Tuning a small binder against the flagellar protein FlgA, one variant at a time

The surface covered here is a mostly greasy patch of β-strands on FlgA, the flagella basal body P-ring formation protein, from an unclassified member of the Alphaproteobacteria. Phenylalanine, leucine, isoleucine and valine side chains form its middle, while polar and charged loop residues sit at its rim. FlgA is known as a helper in assembling the P-ring of the bacterial flagellum.

Target sequence, possibly one domain of the protein: MRSRSLSAAALTFVAVMSGARVASADVVHVLYPVPTVTIYAGDAILSDMLIDKRFRLSRRAVGSYLRGSHDIVGKVARRTLVAGRPIPRNALQTSEVIPEGSRVTLVFGASGFTIKGVGKAIEGGSVGDTISVQNIDSGQLVRGVVQKDGTVDVRGQ

The binder is a 65-residue minibinder. Starting sequence: EEVEFSPTVKIFGIRLDVYAKKNLDKKEKKALKEGFREFYKILAGDKKTDLKTITVTFDNFILKQ

Structure prediction before any mutation:
Amino acid sequence: MRSRSLSAAALTFVAVMSGARVASADVVHVLYPVPTVTIYAGDAILSDMLIDKRFRLSRRAVGSYLRGSHDIVGKVARRTLVAGRPIPRNALQTSEVIPEGSRVTLVFGASGFTIKGVGKAIEGGSVGDTISVQNIDSGQLVRGVVQKDGTVDVRGQ
Amino acid sequence: EEVEFSPTVKIFGIRLDVYAKKNLDKKEKKALKEGFREFYKILAGDKKTDLKTITVTFDNFILKQ
């Protein structure tokens, strides 16, 4: 039996405690807009329904909720939004501004003027959608972009 | 921004309403004339309409054929 314990006498158990800190999970303080009242699925979100509230979250959780009121106001709740809780990133949808088959105003404009015609929406759409509209006078199908005010902009054709 | 209503213009059965600010400059007037013709062409589609015969004038902010 060969004992190697004497050659192991140079084994230094140096617990190196010099700055070997394990990085802890960071907690951050974030302001989130929260509803002041419960907002039900299908309801539009108005600016007076929101207040900022401070939360403590892990860094990884920060992106799960919407931070900007301008990204929230004017949207529609996809599901119930509980008062006092942050709004999840996927809990909103754009409002359908133009129902299929509805009468819509076709607009063409630039700085200083707007030209309007009348059409029937062949398909419904939300703000920013390109939809087909039939002019009521000619029967011509044209495509345009749905605007916030419920008009359809044709200039981009 | 000040917008004035012009009368409804009806050319070849297509009705358009023109809304323009009170005092258009020369560039804006040109853009309105060109835009009016372009929009009419889009709404008329592939119809062989001679849009060259459509005169666009600014008489007290009223468009006429």

In the starting model, the binder gripped this patch in two ways. Its strand 2 ran beside a target strand, with Asp17, Tyr19 and Lys21 pairing backbone to backbone with the target's Lys116, Thr114 and Gly112. Its helix 1 lay over the greasy middle, where Leu32, Phe36, Phe39, Ile42 and Leu43 met target residues such as Leu106, Phe108, Phe113, Ile115 and Val142. At the rim, binder Arg15 formed a salt bridge with target Asp137.

All structures and binding effects below are a computer model's reasonable guesses; nothing was measured. Each variant is compared with the working design, meaning the best one so far.

1. K21H+I42L+K47L. Predicted binding of FlgA by this binder after these substitutions remained comparable, so the working design stayed as it was. His21, in a loop, kept the backbone pairing and the contact with target Gly112 that Lys21 had made. On helix 1, Ile42 had packed against target Val142, while Leu42 sat only lightly near Gln140, Val142 and Val154. Residue 47 touched nothing steadily before or after. Leucine and isoleucine are similar in size and greasiness, which probably explains the small effect at 42.

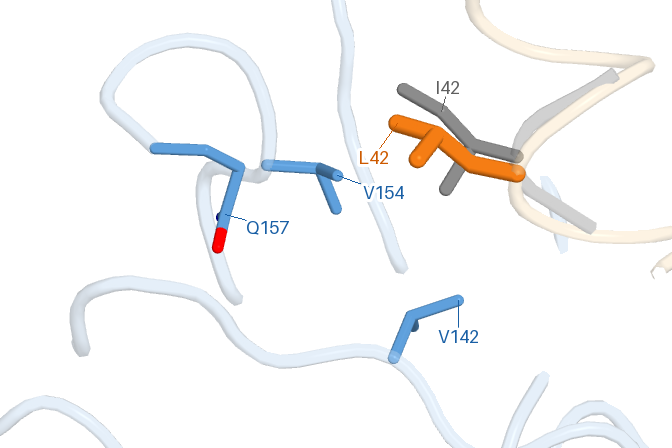
Close-up of I42L, with the old side chain in gray, the new one in orange and target residues Val142, Val154 and Gln157 in blue. Each close-up shows one of several predicted models, with close polar atoms joined by dashes; the discussion ignores those that don't recur across predictions.

2. L16F+Y19N. Predicted consequence of this pair on strand 2: weakened binding. The working design was kept. Phe16 still packed on target Ile115, as Leu16 had. Asn19 kept the backbone pairing with target Thr114 but lost the packing of Tyr19 on Lys116. Losing the large tyrosine ring may have cost contact there, though the two substitutions were not tested apart.

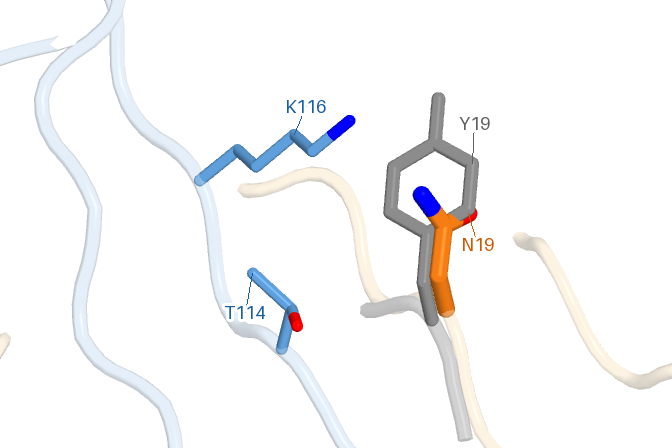
Close-up of Y19N beside target residues Thr114 and Lys116.

3. K21P+L24Q+L43A. This variant is worth a look, because it was predicted to impair binding to the target severely. It was not carried forward, and the model no longer settled on a placement it trusted, so there are no new contacts to read. Lys21 had paired through its backbone with target Gly112, Leu24 had packed on the same glycine, and Leu43 on helix 1 had packed on Asn135 and Val142. Two of the changes removed greasy bulk and the third put a rigid proline at a paired position; any of them could be to blame.

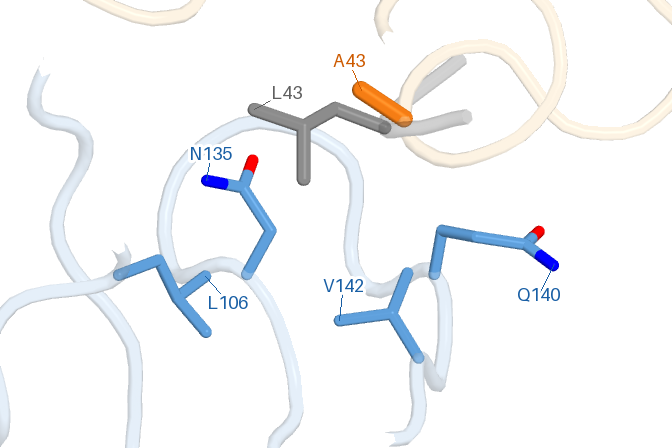
Close-up of L43A, laid onto the earlier design's pose, near target residues Leu106, Asn135, Gln140 and Val142.

4. G13P+L32F+L43F. Predicted binding of FlgA after these substitutions deteriorated sharply, and the working design stood. Again no trustworthy placement came back. Gly13, in a loop, had only grazed target Asp137. Leu32 had packed on Phe113 and Ile115, and Leu43 on Asn135 and Val142. Phenylalanine is greasy too, so the trouble may have been its larger size in a closely packed spot, but the proline at 13 is an equally open suspect.

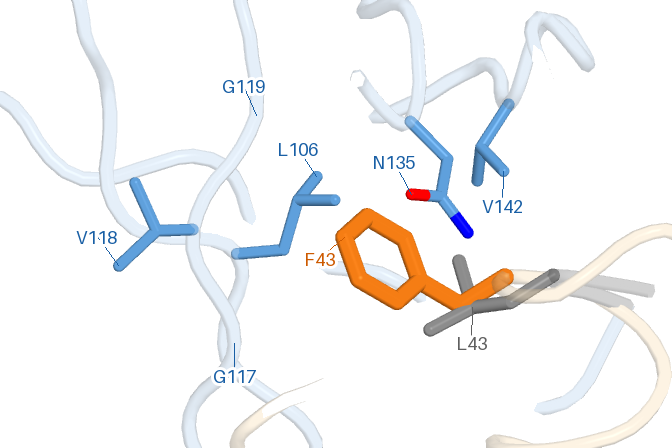
Close-up of L43F near target residues Leu106, Gly117, Val118, Gly119, Asn135 and Val142.

5. E28I+F36L. Predicted consequence of this helix 1 pair: much weaker binding, with no dependable pose. The working design was unchanged. Glu28 had sat only lightly near target Ser111, Gly112 and Phe113, whereas Phe36 had packed on Ile115. Leucine is smaller than phenylalanine and has no ring, so it may have filled the space over Ile115 less well. The variant does not separate that from the effect of E28I.

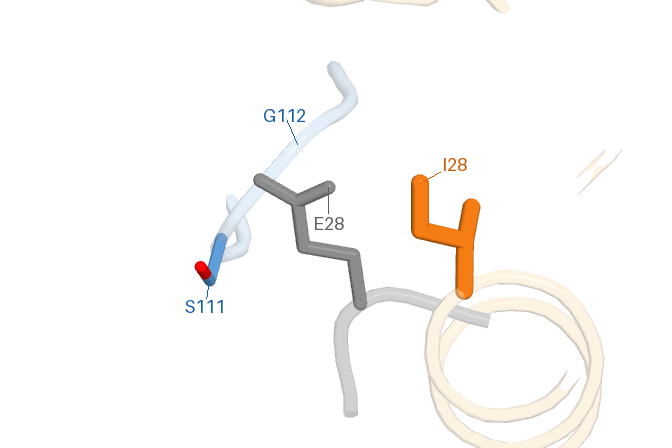
Close-up of E28I near target residues Ser111 and Gly112.

6. E28Q+E38K+I42L. This variant is worth a look, because it was predicted to improve binding to the target, and it became the working design. Gln28 formed hydrogen bonds with both the backbone and the side chain of target Ser111, where Glu28 had made only slight contact. Lys38 gave up Glu38's packing on Phe108 and instead hydrogen-bonded to the backbone of Arg155. Leu42 packed on Val154 and Gln157 rather than Val142. The new polar contacts may have helped, but the three substitutions share the credit.

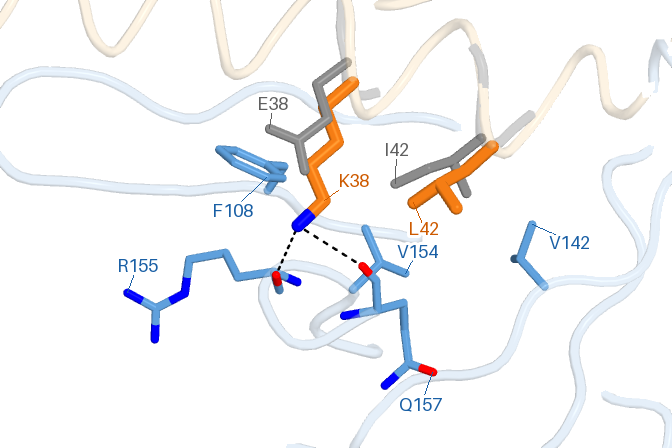
Close-up of E38K and I42L near target residues Phe108, Val142, Val154, Arg155 and Gln157.

7. K27E+G35S+K38E. Predicted binding of FlgA after these substitutions remained comparable, so the working design was retained. Glu27, like Lys27, had no steady partner. Ser35 packed on target Phe108 and Phe113, which Gly35 had hardly reached. Glu38 returned to packing on Phe108, giving up Lys38's bond to the backbone of Arg155, and Leu42 lost its contact with Val154. These gains and losses may simply have offset one another.

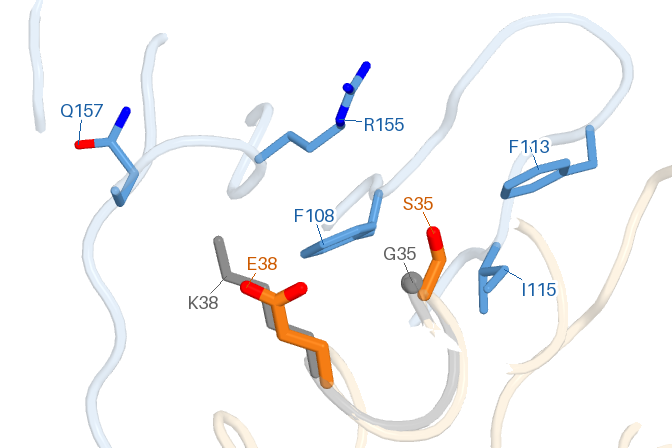
Close-up of G35S and K38E near target residues Phe108, Phe113, Ile115, Arg155 and Gln157.

8. F39Q. Predicted consequence of this single substitution in the middle of helix 1: drastically weakened binding. The working design was kept. Phe39 had packed on five target residues, Leu106, Phe108, Ile115, Lys116 and Val154, and with glutamine the model found no placement it could stand behind. With nothing else changed, the loss belongs to this position. A polar side chain is probably a poor replacement for an aromatic ring on such a greasy surface.

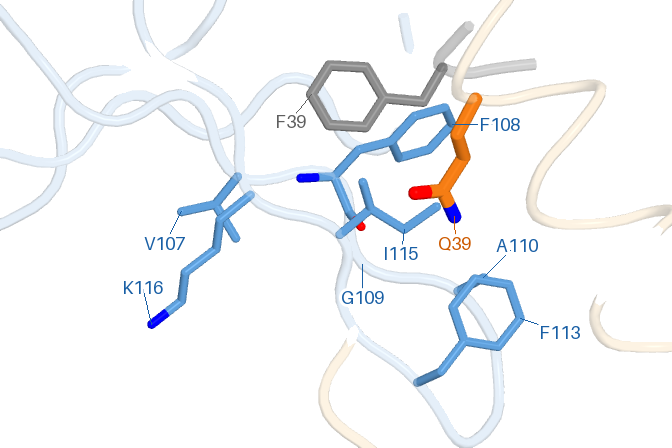
Close-up of F39Q near target residues Val107, Phe108, Gly109, Ala110, Phe113, Ile115 and Lys116.

9. I14V+L42D. This variant is worth a look, because it was predicted to impair binding to the target; the working design did not change. Val14, on strand 2, only grazed Asn135 and Asp137, where Ile14 had packed on Ser138. Asp42 had slight contact with Gln140, Leu141 and Val142 in place of Leu42's packing on Val154 and Gln157. Arg15 also lost its backbone bond and salt bridge to Asp137, and Lys38 its bond to Arg155. A charged aspartate probably suits this greasy area badly, though I14V may have contributed.

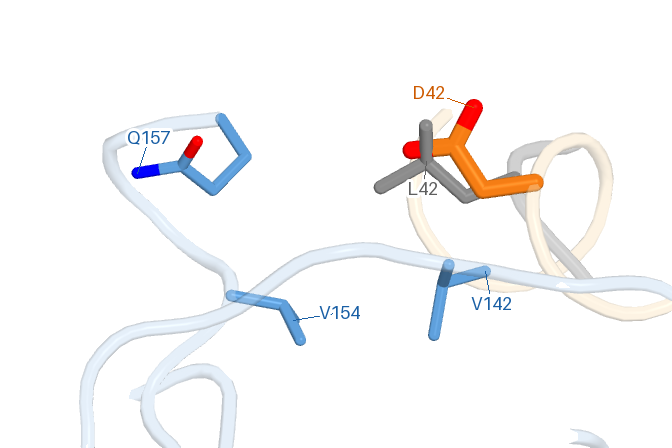
Close-up of L42D near target residues Val142, Val154 and Gln157.

10. K38H. Predicted binding of FlgA after this substitution remained comparable, and the working design stayed in place. His38 packed on target Phe108, whereas Lys38 had hydrogen-bonded to the backbone of Arg155. Nearby, Leu42 gained contact with Val142 while Leu43 lost it. Histidine's ring can rest against phenylalanine, which may have made up for the missing bond.

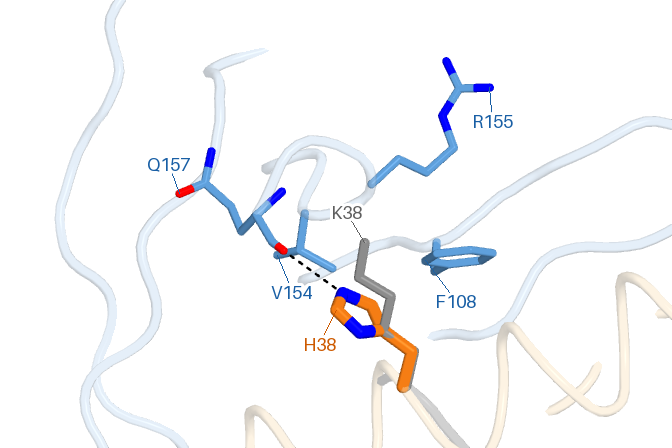
Close-up of K38H near target residues Phe108, Val154, Arg155 and Gln157.

11. K52D. Predicted consequence of this loop substitution: preserved binding, with no change to the working design. Neither Lys52 nor Asp52 had a steady target contact in this pose. The swap reversed a charge, but probably too far from the target to matter.

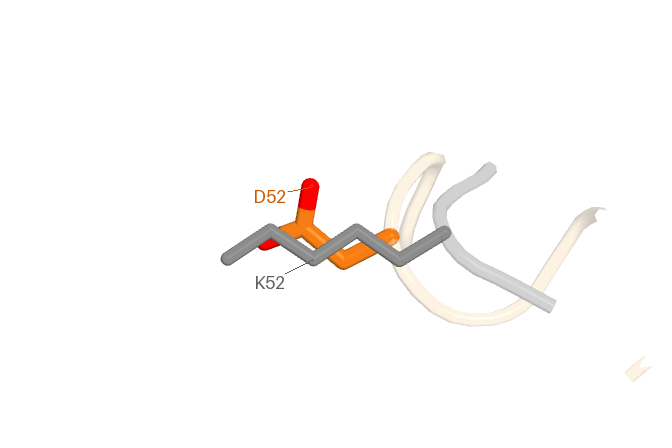
Close-up of K52D, with no target residue near enough to be drawn.

12. A31Y+A44V. This variant is worth a look, because it was predicted to impair binding to the target. It was set aside. Tyr31 still packed on target Phe113, as Ala31 had, and Val44 stayed just within reach of Gln140. Elsewhere, Lys38 lost its bond to Arg155 and Leu43 its packing on Val142. Both new side chains are bulkier than alanine, so crowding along helix 1 is a plausible cause, but the pair was not split.

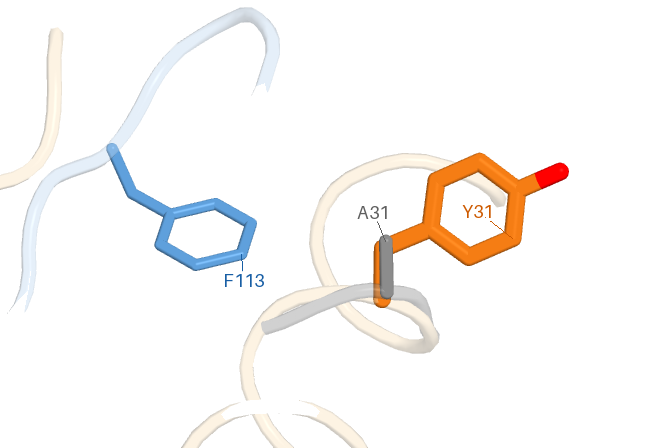
Close-up of A31Y near target residue Phe113.

13. A31S+G35S. Predicted binding of FlgA after these substitutions improved, and the variant became the working design. Ser31 kept Ala31's packing on target Phe113. Ser35 packed on Phe108 and Phe113, where glycine had barely made contact, while Lys38 lost its bond to Arg155. Serine is small enough to add contact without much crowding, which may have helped. Still, Ser35 had made the same contacts in variant 7 without a gain, so the credit stays with the pair.

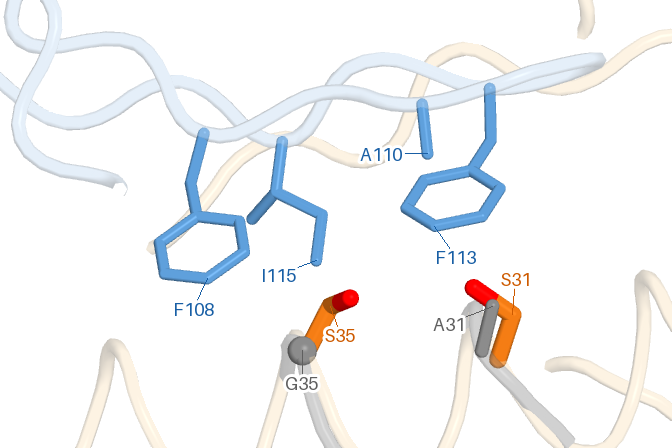
Close-up of A31S and G35S near target residues Phe108, Ala110, Phe113 and Ile115.

14. L16N+L43F. Predicted consequence of this pair: weakened binding, so the working design was left alone. Asn16 lost Leu16's contact with target Ile115. Phe43 packed on Leu106, Gly117, Val118 and Asn135, and its backbone bonded to Asn135 and Ser138. The whole pose shifted: Phe39 gained Gly117, Leu42 gained Phe108, and the Lys47 side chain bonded to the backbone of Ser138, but Ile14 lost Ser138 and Arg15 lost its packing and backbone bond to Asp137. Polar asparagine probably suited the spot facing Ile115 poorly, although L43F was changed too.

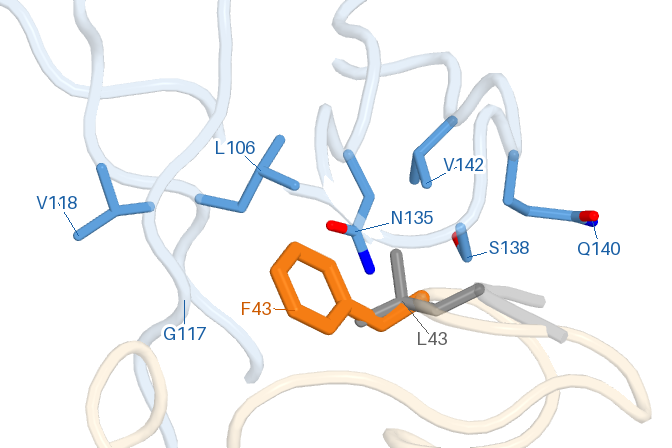
Close-up of L43F near target residues Leu106, Gly117, Val118, Asn135, Ser138, Gln140 and Val142.

15. Q28N+F39E+L42I. This variant is worth a look, because it was predicted to impair binding to the target severely. It was not adopted, and no reliable placement emerged. Gln28 had hydrogen-bonded to target Ser111, Phe39 had covered its five-residue patch, and Leu42 had packed on Val154 and Gln157. A negative charge in place of Phe39 is the likeliest problem, given what F39Q did alone, but the other two were not cleared.

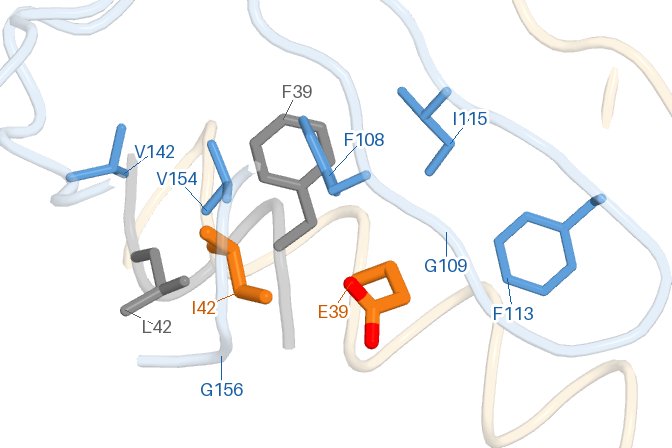
Close-up of F39E and L42I near target residues Phe108, Gly109, Phe113, Ile115, Val142, Val154 and Gly156.

16. L24V+L32N+F39L. Predicted binding of FlgA after these substitutions deteriorated badly, again without a pose to trust, and the working design held. Leu24 had packed on target Gly112, Leu32 on Phe113 and Ile115, and Phe39 on its usual patch. Leucine at 39 is greasy but smaller and ringless, and asparagine at 32 is polar. Either could have hurt, and the variant cannot say which.

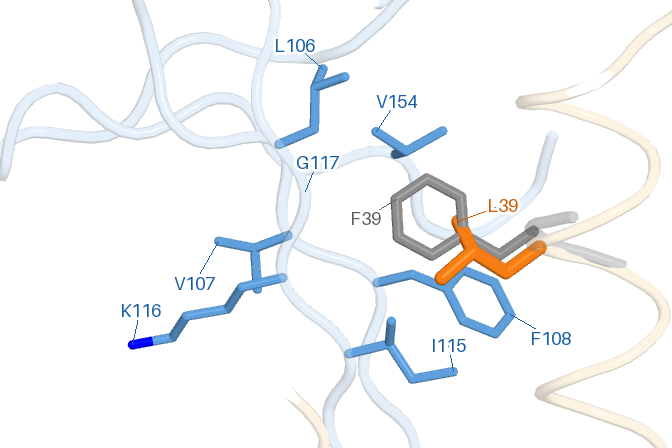
Close-up of F39L near target residues Leu106, Val107, Phe108, Ile115, Lys116, Gly117 and Val154.

17. D25S. Predicted consequence of this loop substitution: preserved binding, and no change of working design. Neither Asp25 nor Ser25 had a steady target contact. Gln28 did gain a hydrogen bond to the backbone of Ser111, but with no visible benefit overall. The position probably lies too far from the target for its charge to count.

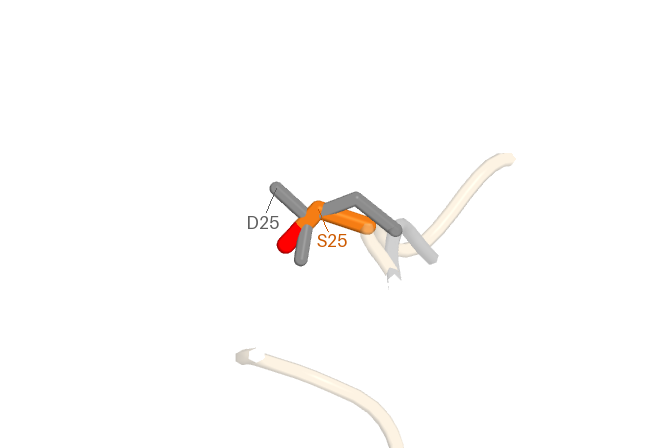
Close-up of D25S, with no target residue near enough to be drawn.

18. P7K. This variant is worth a look, because it was predicted to improve binding to the target, and it became the working design. Residue 7, on strand 1, touched the target neither as proline nor as lysine, yet the pose shifted. Phe39 gained Gly117, Leu42 gained Phe108 and Leu43 gained Leu106, while Ile14 lost Ser138 and Arg15 lost its packing and backbone bond to Asp137. Much the same shift had accompanied the weaker variant 14, so it does not explain the gain by itself, and the contacts offer no clear reason.

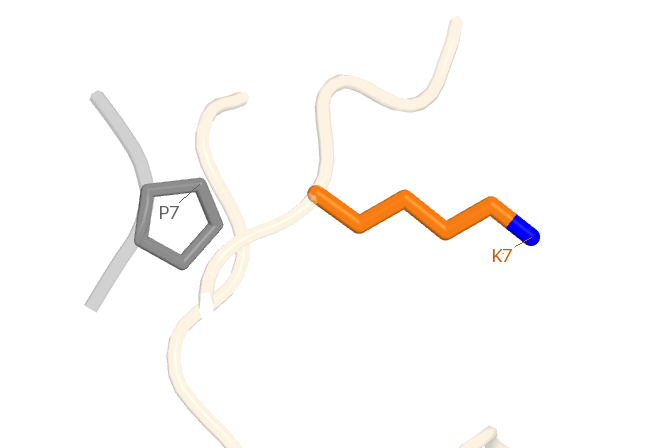
Close-up of P7K, with the old binder laid onto the new pose and no target residue near enough to be drawn.

19. K10E+I54L. Predicted binding of FlgA after these substitutions deteriorated steeply, with no confident placement, and the working design remained. Lys10, on strand 1, had no steady target contact, and Ile54, on strand 3, had only light ones with Ile115, Lys116 and Gly117. Those contacts are too slight to account for so large a loss, and the two substitutions were not separated.

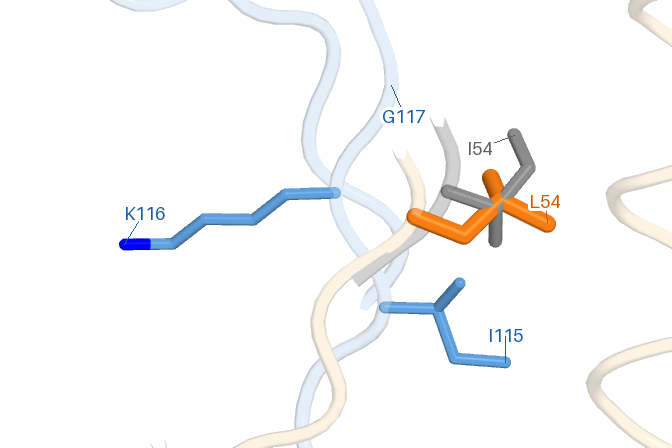
Close-up of I54L near target residues Ile115, Lys116 and Gly117.

The best design overall was therefore variant 18, which carries P7K, E28Q, A31S, G35S, E38K and I42L. It was predicted to bind far better than the starting design. Final sequence: EEVEFSKTVKIFGIRLDVYAKKNLDKKQKKSLKESFRKFYKLLAGDKKTDLKTITVTFDNFILKQ

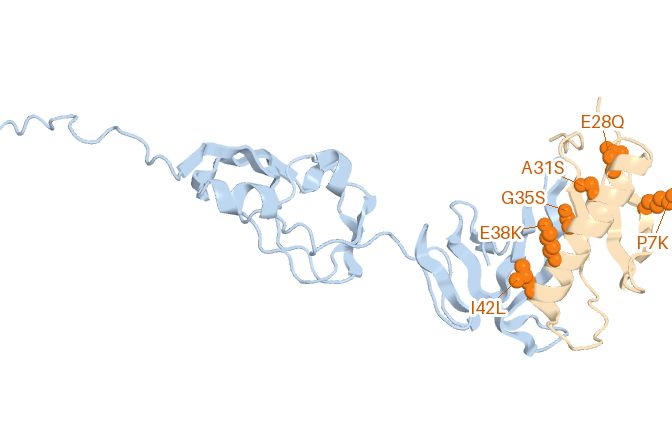
The whole final complex, with the target in pale blue, the binder in pale orange and the side chains that differ from the start shown as orange spheres.

What this target seems to want is a greasy helix with an aromatic centre. The predictions most firmly favor phenylalanine at 39, over target Phe108, Ile115 and Val154: glutamine alone was ruinous, and glutamate and leucine fared no better in combinations. Leucine at 32 and 43 and phenylalanine at 36 also look worth keeping, though their replacements were always tested in company. Position 42 favors a greasy side chain, with leucine in the best design and aspartate in a weaker one.

Around that core, small serines at 31 and 35 suit the area near target Phe113, and glutamine at 28 suits Ser111, each with credit shared. Position 38 is forgiving: lysine, glutamate and histidine all appeared in variants that ranked alike.

The backbone pairing with target residues 112 to 116 is worth protecting. In the final model it comes from binder strand 3, through Thr55, Thr57 and Asp59, rather than from strand 2. Lessons from positions 14 to 21 therefore belong to the earlier pose, and so does the tolerance at 52, since the backbone of Lys52 now bonds to Asp137. The predictions favor avoiding polar or charged side chains over the greasy middle, and being wary of extra bulk on the helix and of proline near the pairing strands.